A binder for the type I secretion C-terminal target domain-containing protein of Phenylobacterium sp. faces a chemically mixed site. Aliphatic and aromatic side chains lie among charged groups and glycine-rich loops, so covering the nonpolar surface must be reconciled with satisfying its polar neighbours. All structures here are computed, and each verdict on binding comes from scoring those models, not from measurement.

Target sequence: MLTSNRYADTLTGGVGADTLNAGQGPDKLTGGAGADAFVFKAMPWNAGHIRDFAVGVDTLDLRPLFAAIGYRGRDPIAEGYLKLQSDGHGGTVVLIDRDGFGAADLWATTITTLDGVTPSSLRPSDWLFN

Starting 71-residue minibinder: DVIERRLPYLYAGPDGRGYDIIYFRVRKSSSEPYWTVTPSDGGPEQIAKDAAELKALQKEYVEARRAARAQ

Computed backbone of the complex, before any changes:
Amino acid sequence: MLTSNRYADTLTGGVGADTLNAGQGPDKLTGGAGADAFVFKAMPWNAGHIRDFAVGVDTLDLRPLFAAIGYRGRDPIAEGYLKLQSDGHGGTVVLIDRDGFGAADLWATTITTLDGVTPSSLRPSDWLFN
Amino acid sequence: DVIERRLPYLYAGPDGRGYDIIYFRVRKSSSEPYWTVTPSDGGPEQIAKDAAELKALQKEYVEARRAARAQ
Repeated sequence: MLTSNRYADTLTGGVGADTLNAGQGPDKLTGGAGADAFVFKAMPWNAGHIRDFAVGVDTLDLRPLFAAIGYRGRDPIAEGYLKLQSDGHGGTVVLIDRDGFGAADLWATTITTLDGVTPSSLRPSDWLFN
Repeated sequence: DVIERRLPYLYAGPDGRGYDIIYFRVRKSSSEPYWTVTPSDGGPEQIAKDAAELKALQKEYVEARRAARAQ
């Protein structure tokens, strides 16, 4: 298990199933081979990148982040809490709207960018919500 | 004085199928008392008087598209 802190870090998991804990700074995370979990515990002050996210193999673990913002629902995508956007270069920007369709968080906040992964390629199995 | 954003909303596909995204072009001019909201899939531009109405219009649109896709 690898854990980042509040500063910009570069973490590399290597081979085997790894757990990479994202910090709140603009981290660069590389899971490497194996089924890796990228864990987000809080909204970052500046979002980083996951450089090699493998669709259908790796997971984004958003459970701690959703707990921190008080979201307890079952479908954050349908409820407007989780949003995806193309980064314009073949990647996906992942955004969290703190109150979903509420009016208080109009723009949502970027938590990371998945380099080289198109939004349409992601699957429900790539996320852990609750 | 214009605010313009593209706001993504995600459709979840049927189990194991991936996602489609609707982008909403959301625009407010400081000279106008309203927001305009234009979906990326060719749906009609709509007007919202405030942030609550803006979010409600997007929610209604996404839910209608999601329901239509499930058929």

Below, residues numbered up to 71 are the binder's, and higher numbers are the target's. The binder initially presents three strands and a helix to the site. Each variant is made from, and compared with, the best design so far, the incumbent.

## Variant 1

I3→N + K55→R is inferior to the starting design by the score. Originally, I3 in the first strand lies against W107, while K55 in the helix forms a salt bridge with D97 and hydrogen bonds to the backbone of G100, G102 and D105. The variant cannot be placed reliably. Lost hydrophobicity or a poorly fitting guanidinium could each be responsible.

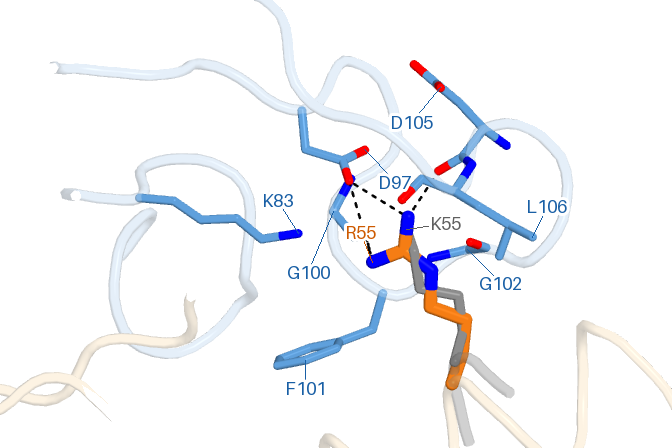
K55→R near D97, G100, G102 and D105, with the old side chain gray, the new one orange and target residues blue. These views use one predicted model apiece and draw its polar contacts as dashes; the text follows the consensus of the predictions, so the two can differ.

## Variant 2

With L7→V + P8→V, predicted affinity decreases. These first-strand neighbours originally meet different patches, L7 touching W107 and P8 touching L84 and Q85. The new binding mode is uncertain, and the two valines' effects cannot be separated here.

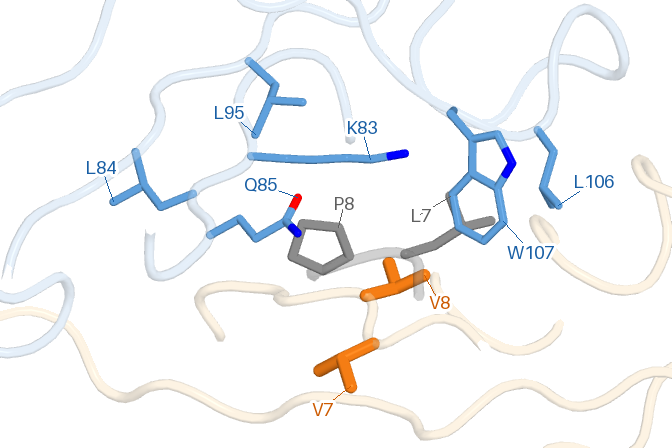
L7→V + P8→V near L84, Q85 and W107.

## Variant 3

Y9→N + I21→P is less likely to bind, by the model. Y9 had hydrogen-bonded to K83 and touched F101, while I21 in the second strand covered L84 and P119. No dependable complex emerges, plausibly because both mutations remove nonpolar surface and proline can disturb a strand.

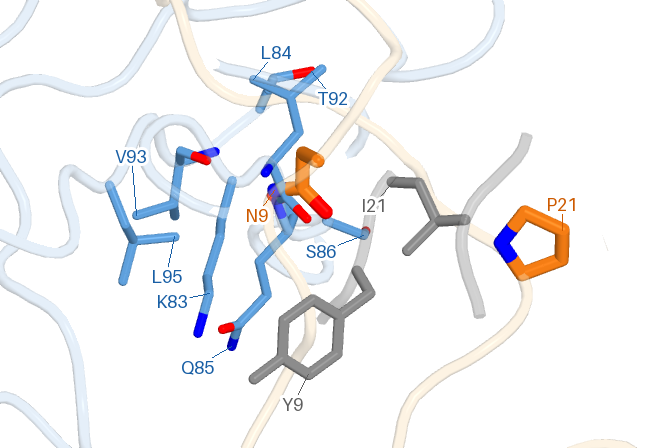
Y9→N + I21→P laid onto the earlier design's pose, near K83, L84 and Q85.

## Variant 4

I3→Y + L7→A + R66→K is expected to hurt binding. It alters the I3 and L7 contacts with W107 together with the helix's contact from R66 to A78. The model finds no convincing arrangement, leaving the cause unresolved.

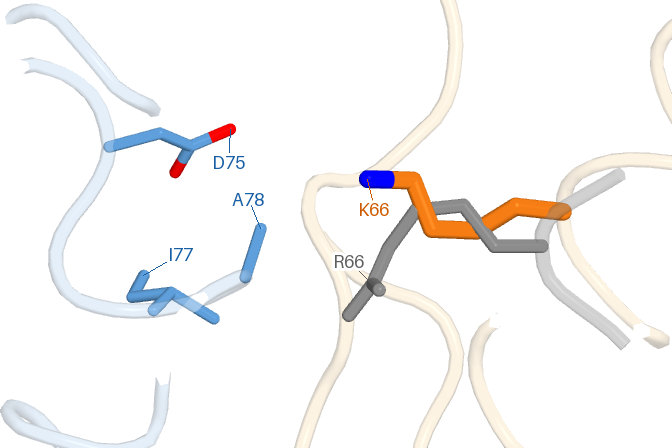
R66→K near D75, I77 and A78.

## Variant 5

L10→A + G13→R is far superior by the score and becomes the incumbent. In the first strand, A10 keeps the leucine's contact with L84 but releases I77. R13, replacing a loop glycine with no steady contact, only grazes S120.

Nearby, new backbone-to-backbone hydrogen bonds join G18 to L122 and Y19 to P119, although Y19 leaves R123 and P124. The smaller alanine may let the two backbones approach, but neither mutation is tested alone.

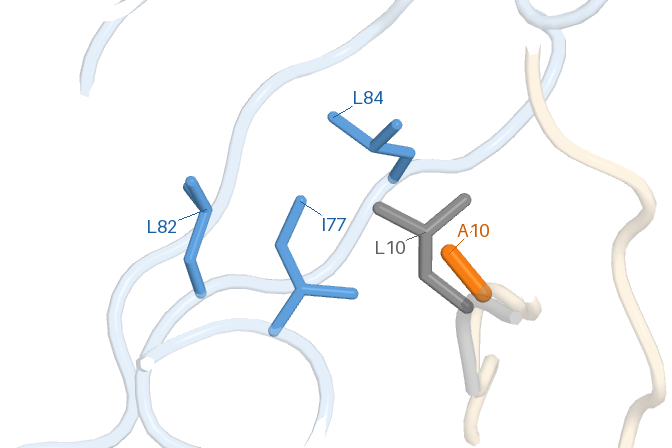
L10→A near I77, L82 and L84.

## Variant 6

Predicted affinity decreases sharply with P8→V + Q46→M + K59→R. In the incumbent, P8 touches L84 and Q85 and hydrogen-bonds through its backbone to K83. K59 in the helix rests on F101, while Q46 in the fourth strand has no steady partner. The variant's placement is too uncertain to assign new contacts.

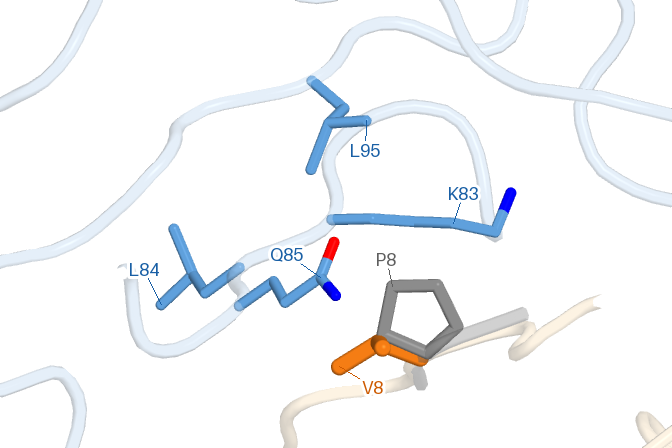
P8→V near K83, L84, Q85 and L95.

## Variant 7

K59→R alone leaves predicted affinity essentially unchanged, and the incumbent stays. Arginine lies against F101 as lysine did, although K55 loses a contact with G102. Either long, cationic side chain appears to suit this aromatic ring.

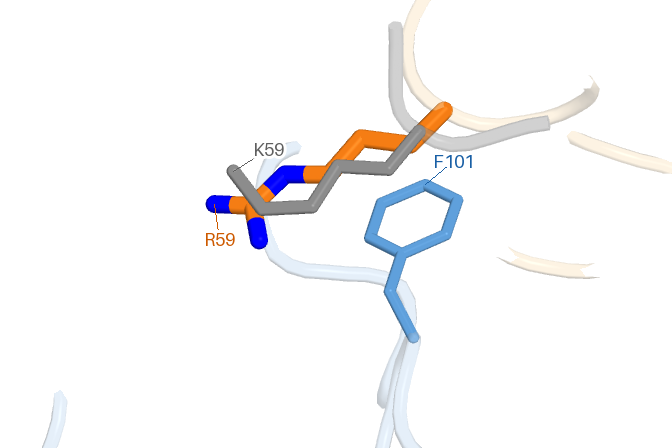
K59→R beside F101.

## Variant 8

P8→V + K59→R is much less likely to bind, by the model. Neither the position 8 contacts with K83, L84 and Q85 nor the position 59 contact with F101 can be established. Since K59→R alone is neutral, suspicion falls on the valine.

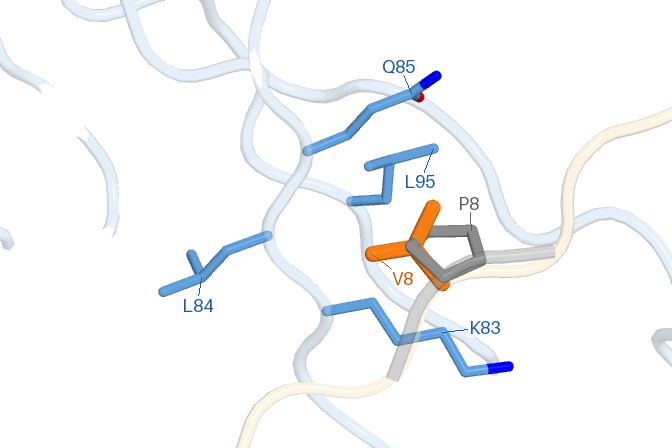
P8→V near K83, L84, Q85 and L95.

## Variant 9

By itself, P8→V is far inferior by the score. The binder again lacks a trustworthy placement, so this mutation suffices to reproduce the losses of variants 6 and 8. Valine is also nonpolar, suggesting that proline's ring shape or backbone restraint is what fits against L84 and Q85.

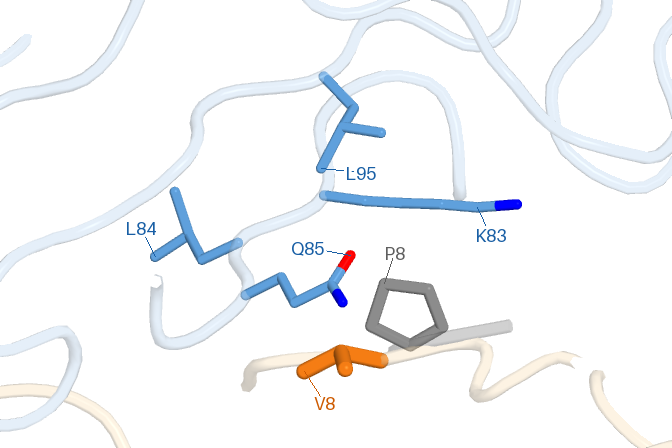
P8→V near K83, L84, Q85 and L95.

## Variant 10

Y9→N is expected to hurt binding. The incumbent's tyrosine touches A78 and F101 and hydrogen-bonds to the A78 backbone, whereas asparagine offers only a hydrogen bond to K83. P8 also trades L84 for L95, and K55 gains a salt bridge with D99 while losing its G102 contact. The new polar interactions apparently fail to replace the aromatic ring.

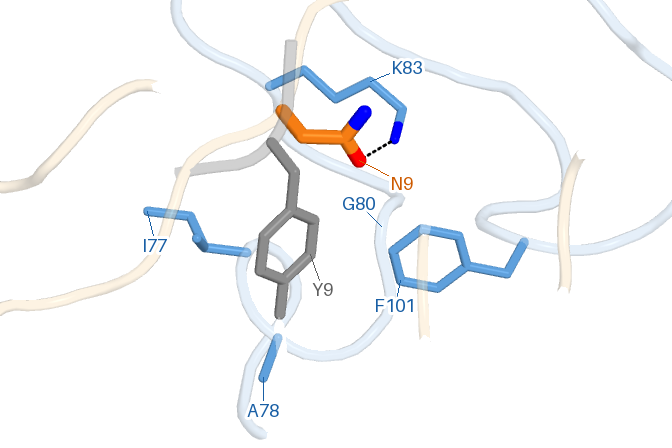
Y9→N near A78, K83 and F101.

## Variant 11

Predicted affinity increases with A51→E, which becomes the incumbent. This helix position touches L106 both before and after, so the contacts do not explain the gain. Glutamate might stabilize the helix by pairing with K55 one turn away, but that is conjecture.

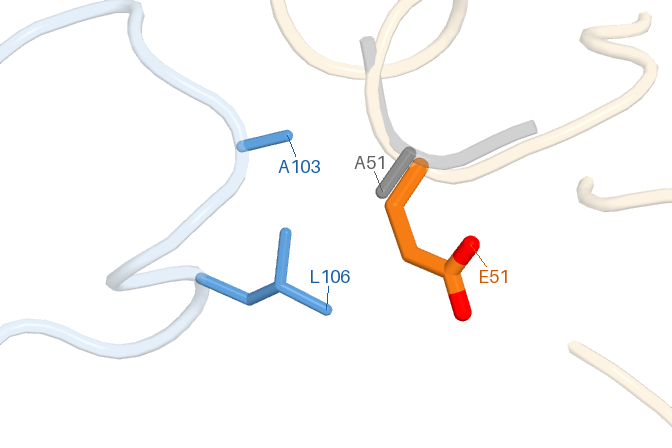
A51→E near A103 and L106.

## Variant 12

I21→P + R65→A is much less likely to bind, by the model. P21 keeps P119 but loses L84. P8 also loses L84 and its bond to K83, and Y23 leaves Q85, despite new links from L7 to L106 and Y19 to S120. Position 65 in the helix has no steady contact in either form, so proline distorting the second strand is the likelier, though unisolated, cause.

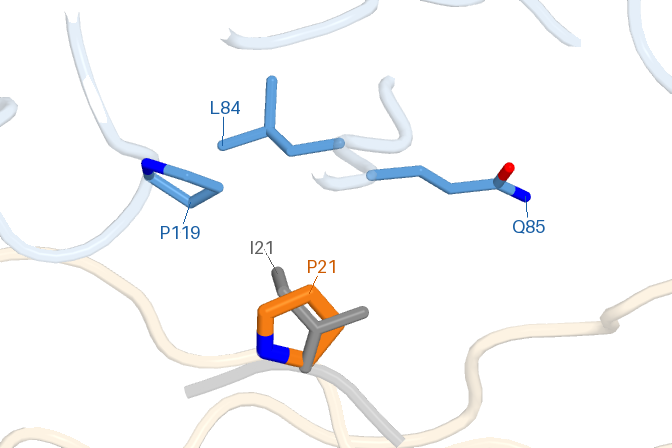
I21→P near L84, Q85 and P119.

## Variant 13

Y19→F + R66→H is inferior by the score. In the second strand, F19 adds contacts with R123, P124 and W127, but lacks the hydroxyl needed for tyrosine's hydrogen bond to W127. H66 loses arginine's contact and hydrogen bond with A78. Elsewhere, P8 and Y9 lose hydrogen bonds while Y23 gains one. Broader nonpolar contact seems not to repay these losses, though either mutation could dominate.

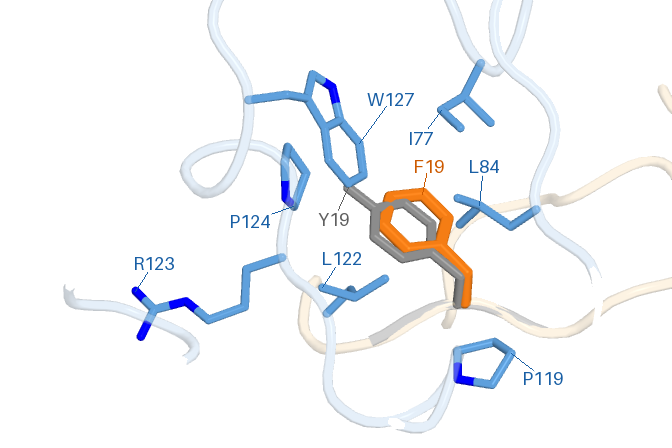
Y19→F near I77, L84, L122 and W127.

## Variant 14

L7→V + A12→L + K59→R is expected to help, and it becomes the incumbent. V7 retains W107 and R59 retains F101, while L12 reaches P124 from a first-strand position that had no steady contact. Y9 gains K83, Y19 regains R123 and Y23 bonds to the S86 backbone, although P8 loses its bond to K83 and Y9 leaves A78. The added hydrophobic contact from L12 is a plausible but unisolated source of the gain.

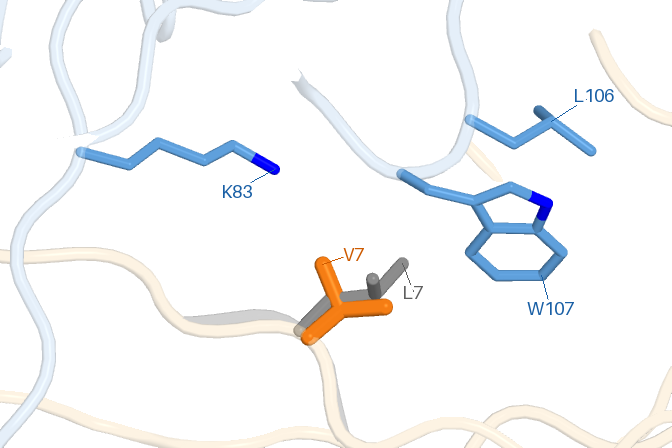
L7→V near K83, L106 and W107.

## Variant 15

With R5→Y + R17→K + V26→Q, predicted affinity decreases steeply. R5 in the first strand and V26 in the second both lie against W107, while the loop residue R17 sits near the like-charged R123. The variant's orientation is unresolved. Lysine preserves the positive charge, so disturbance around W107 is the more tempting inference.

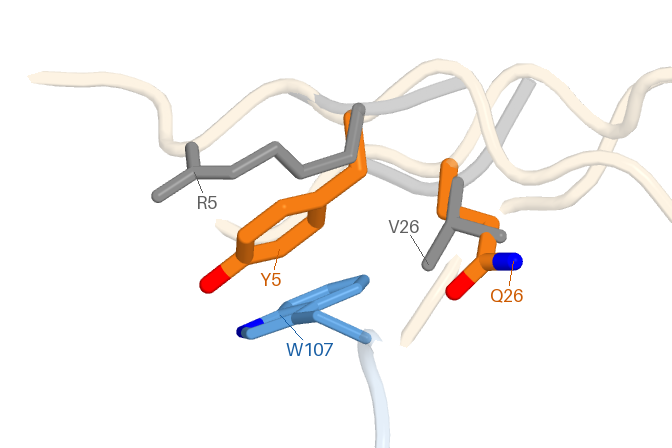
R5→Y + V26→Q laid onto the earlier design's pose, beside W107.

## Variant 16

K55→W is far less likely to bind, by the model. Tryptophan gives up the D97 salt bridge and the hydrogen bonds to G100, G102 and D105, instead touching E79, G80, F101 and A103. The binder shifts, and I3, R5 and V7 all leave W107. This suggests that lysine's ammonium group anchors the complex in a polar loop that a bulky, neutral ring cannot satisfy.

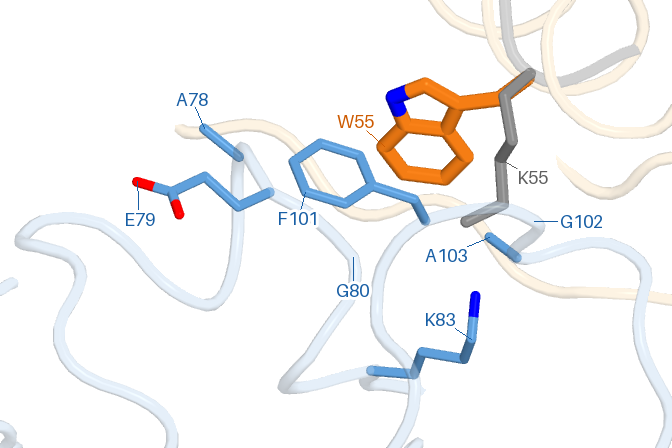
K55→W near E79, G80, F101 and A103, with the old binder laid onto the new pose.

## Requirements of the site

Variant 14 is the best design overall, carrying L7→V + L10→A + A12→L + G13→R + A51→E + K59→R. It is far superior to the start by the score, and its interface is modelled with confidence.

Final sequence: DVIERRVPYAYLRPDGRGYDIIYFRVRKSSSEPYWTVTPSDGGPEQIAKDEAELKALQREYVEARRAARAQ

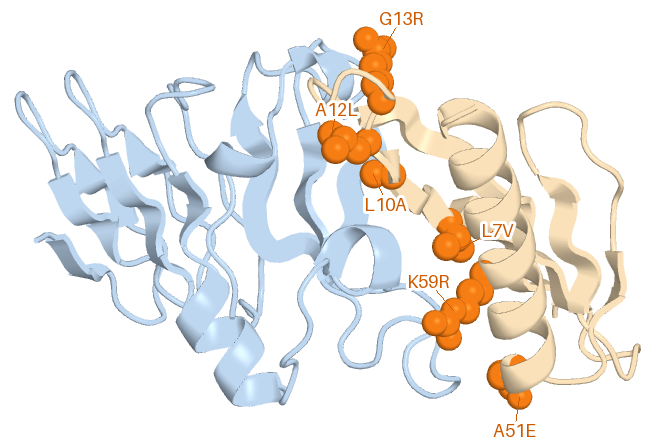
The final complex, with the target pale blue, the binder pale orange and side chains that differ from the start as orange spheres.

The predictions favor lysine at binder position 55 for the D97 loop, proline at 8 against L84 and Q85, and tyrosine at 9 against F101. Position 59 accepts lysine or arginine, and glutamate is preferred to alanine at 51.

Evidence from combined mutations is less direct. It favors a small residue at 10 with arginine at 13, leucine at 12 for P124, and backbone pairing from G18 and Y19 to L122 and P119. It also supports keeping Y19 for W127, I21 for L84 and R66 in the helix, along with the cover that I3, R5, V7, V26 and W35 give W107.

The models argue most clearly against valine at 8, asparagine at 9 and tryptophan at 55, and more tentatively against proline at 21 or short polar replacements around W107.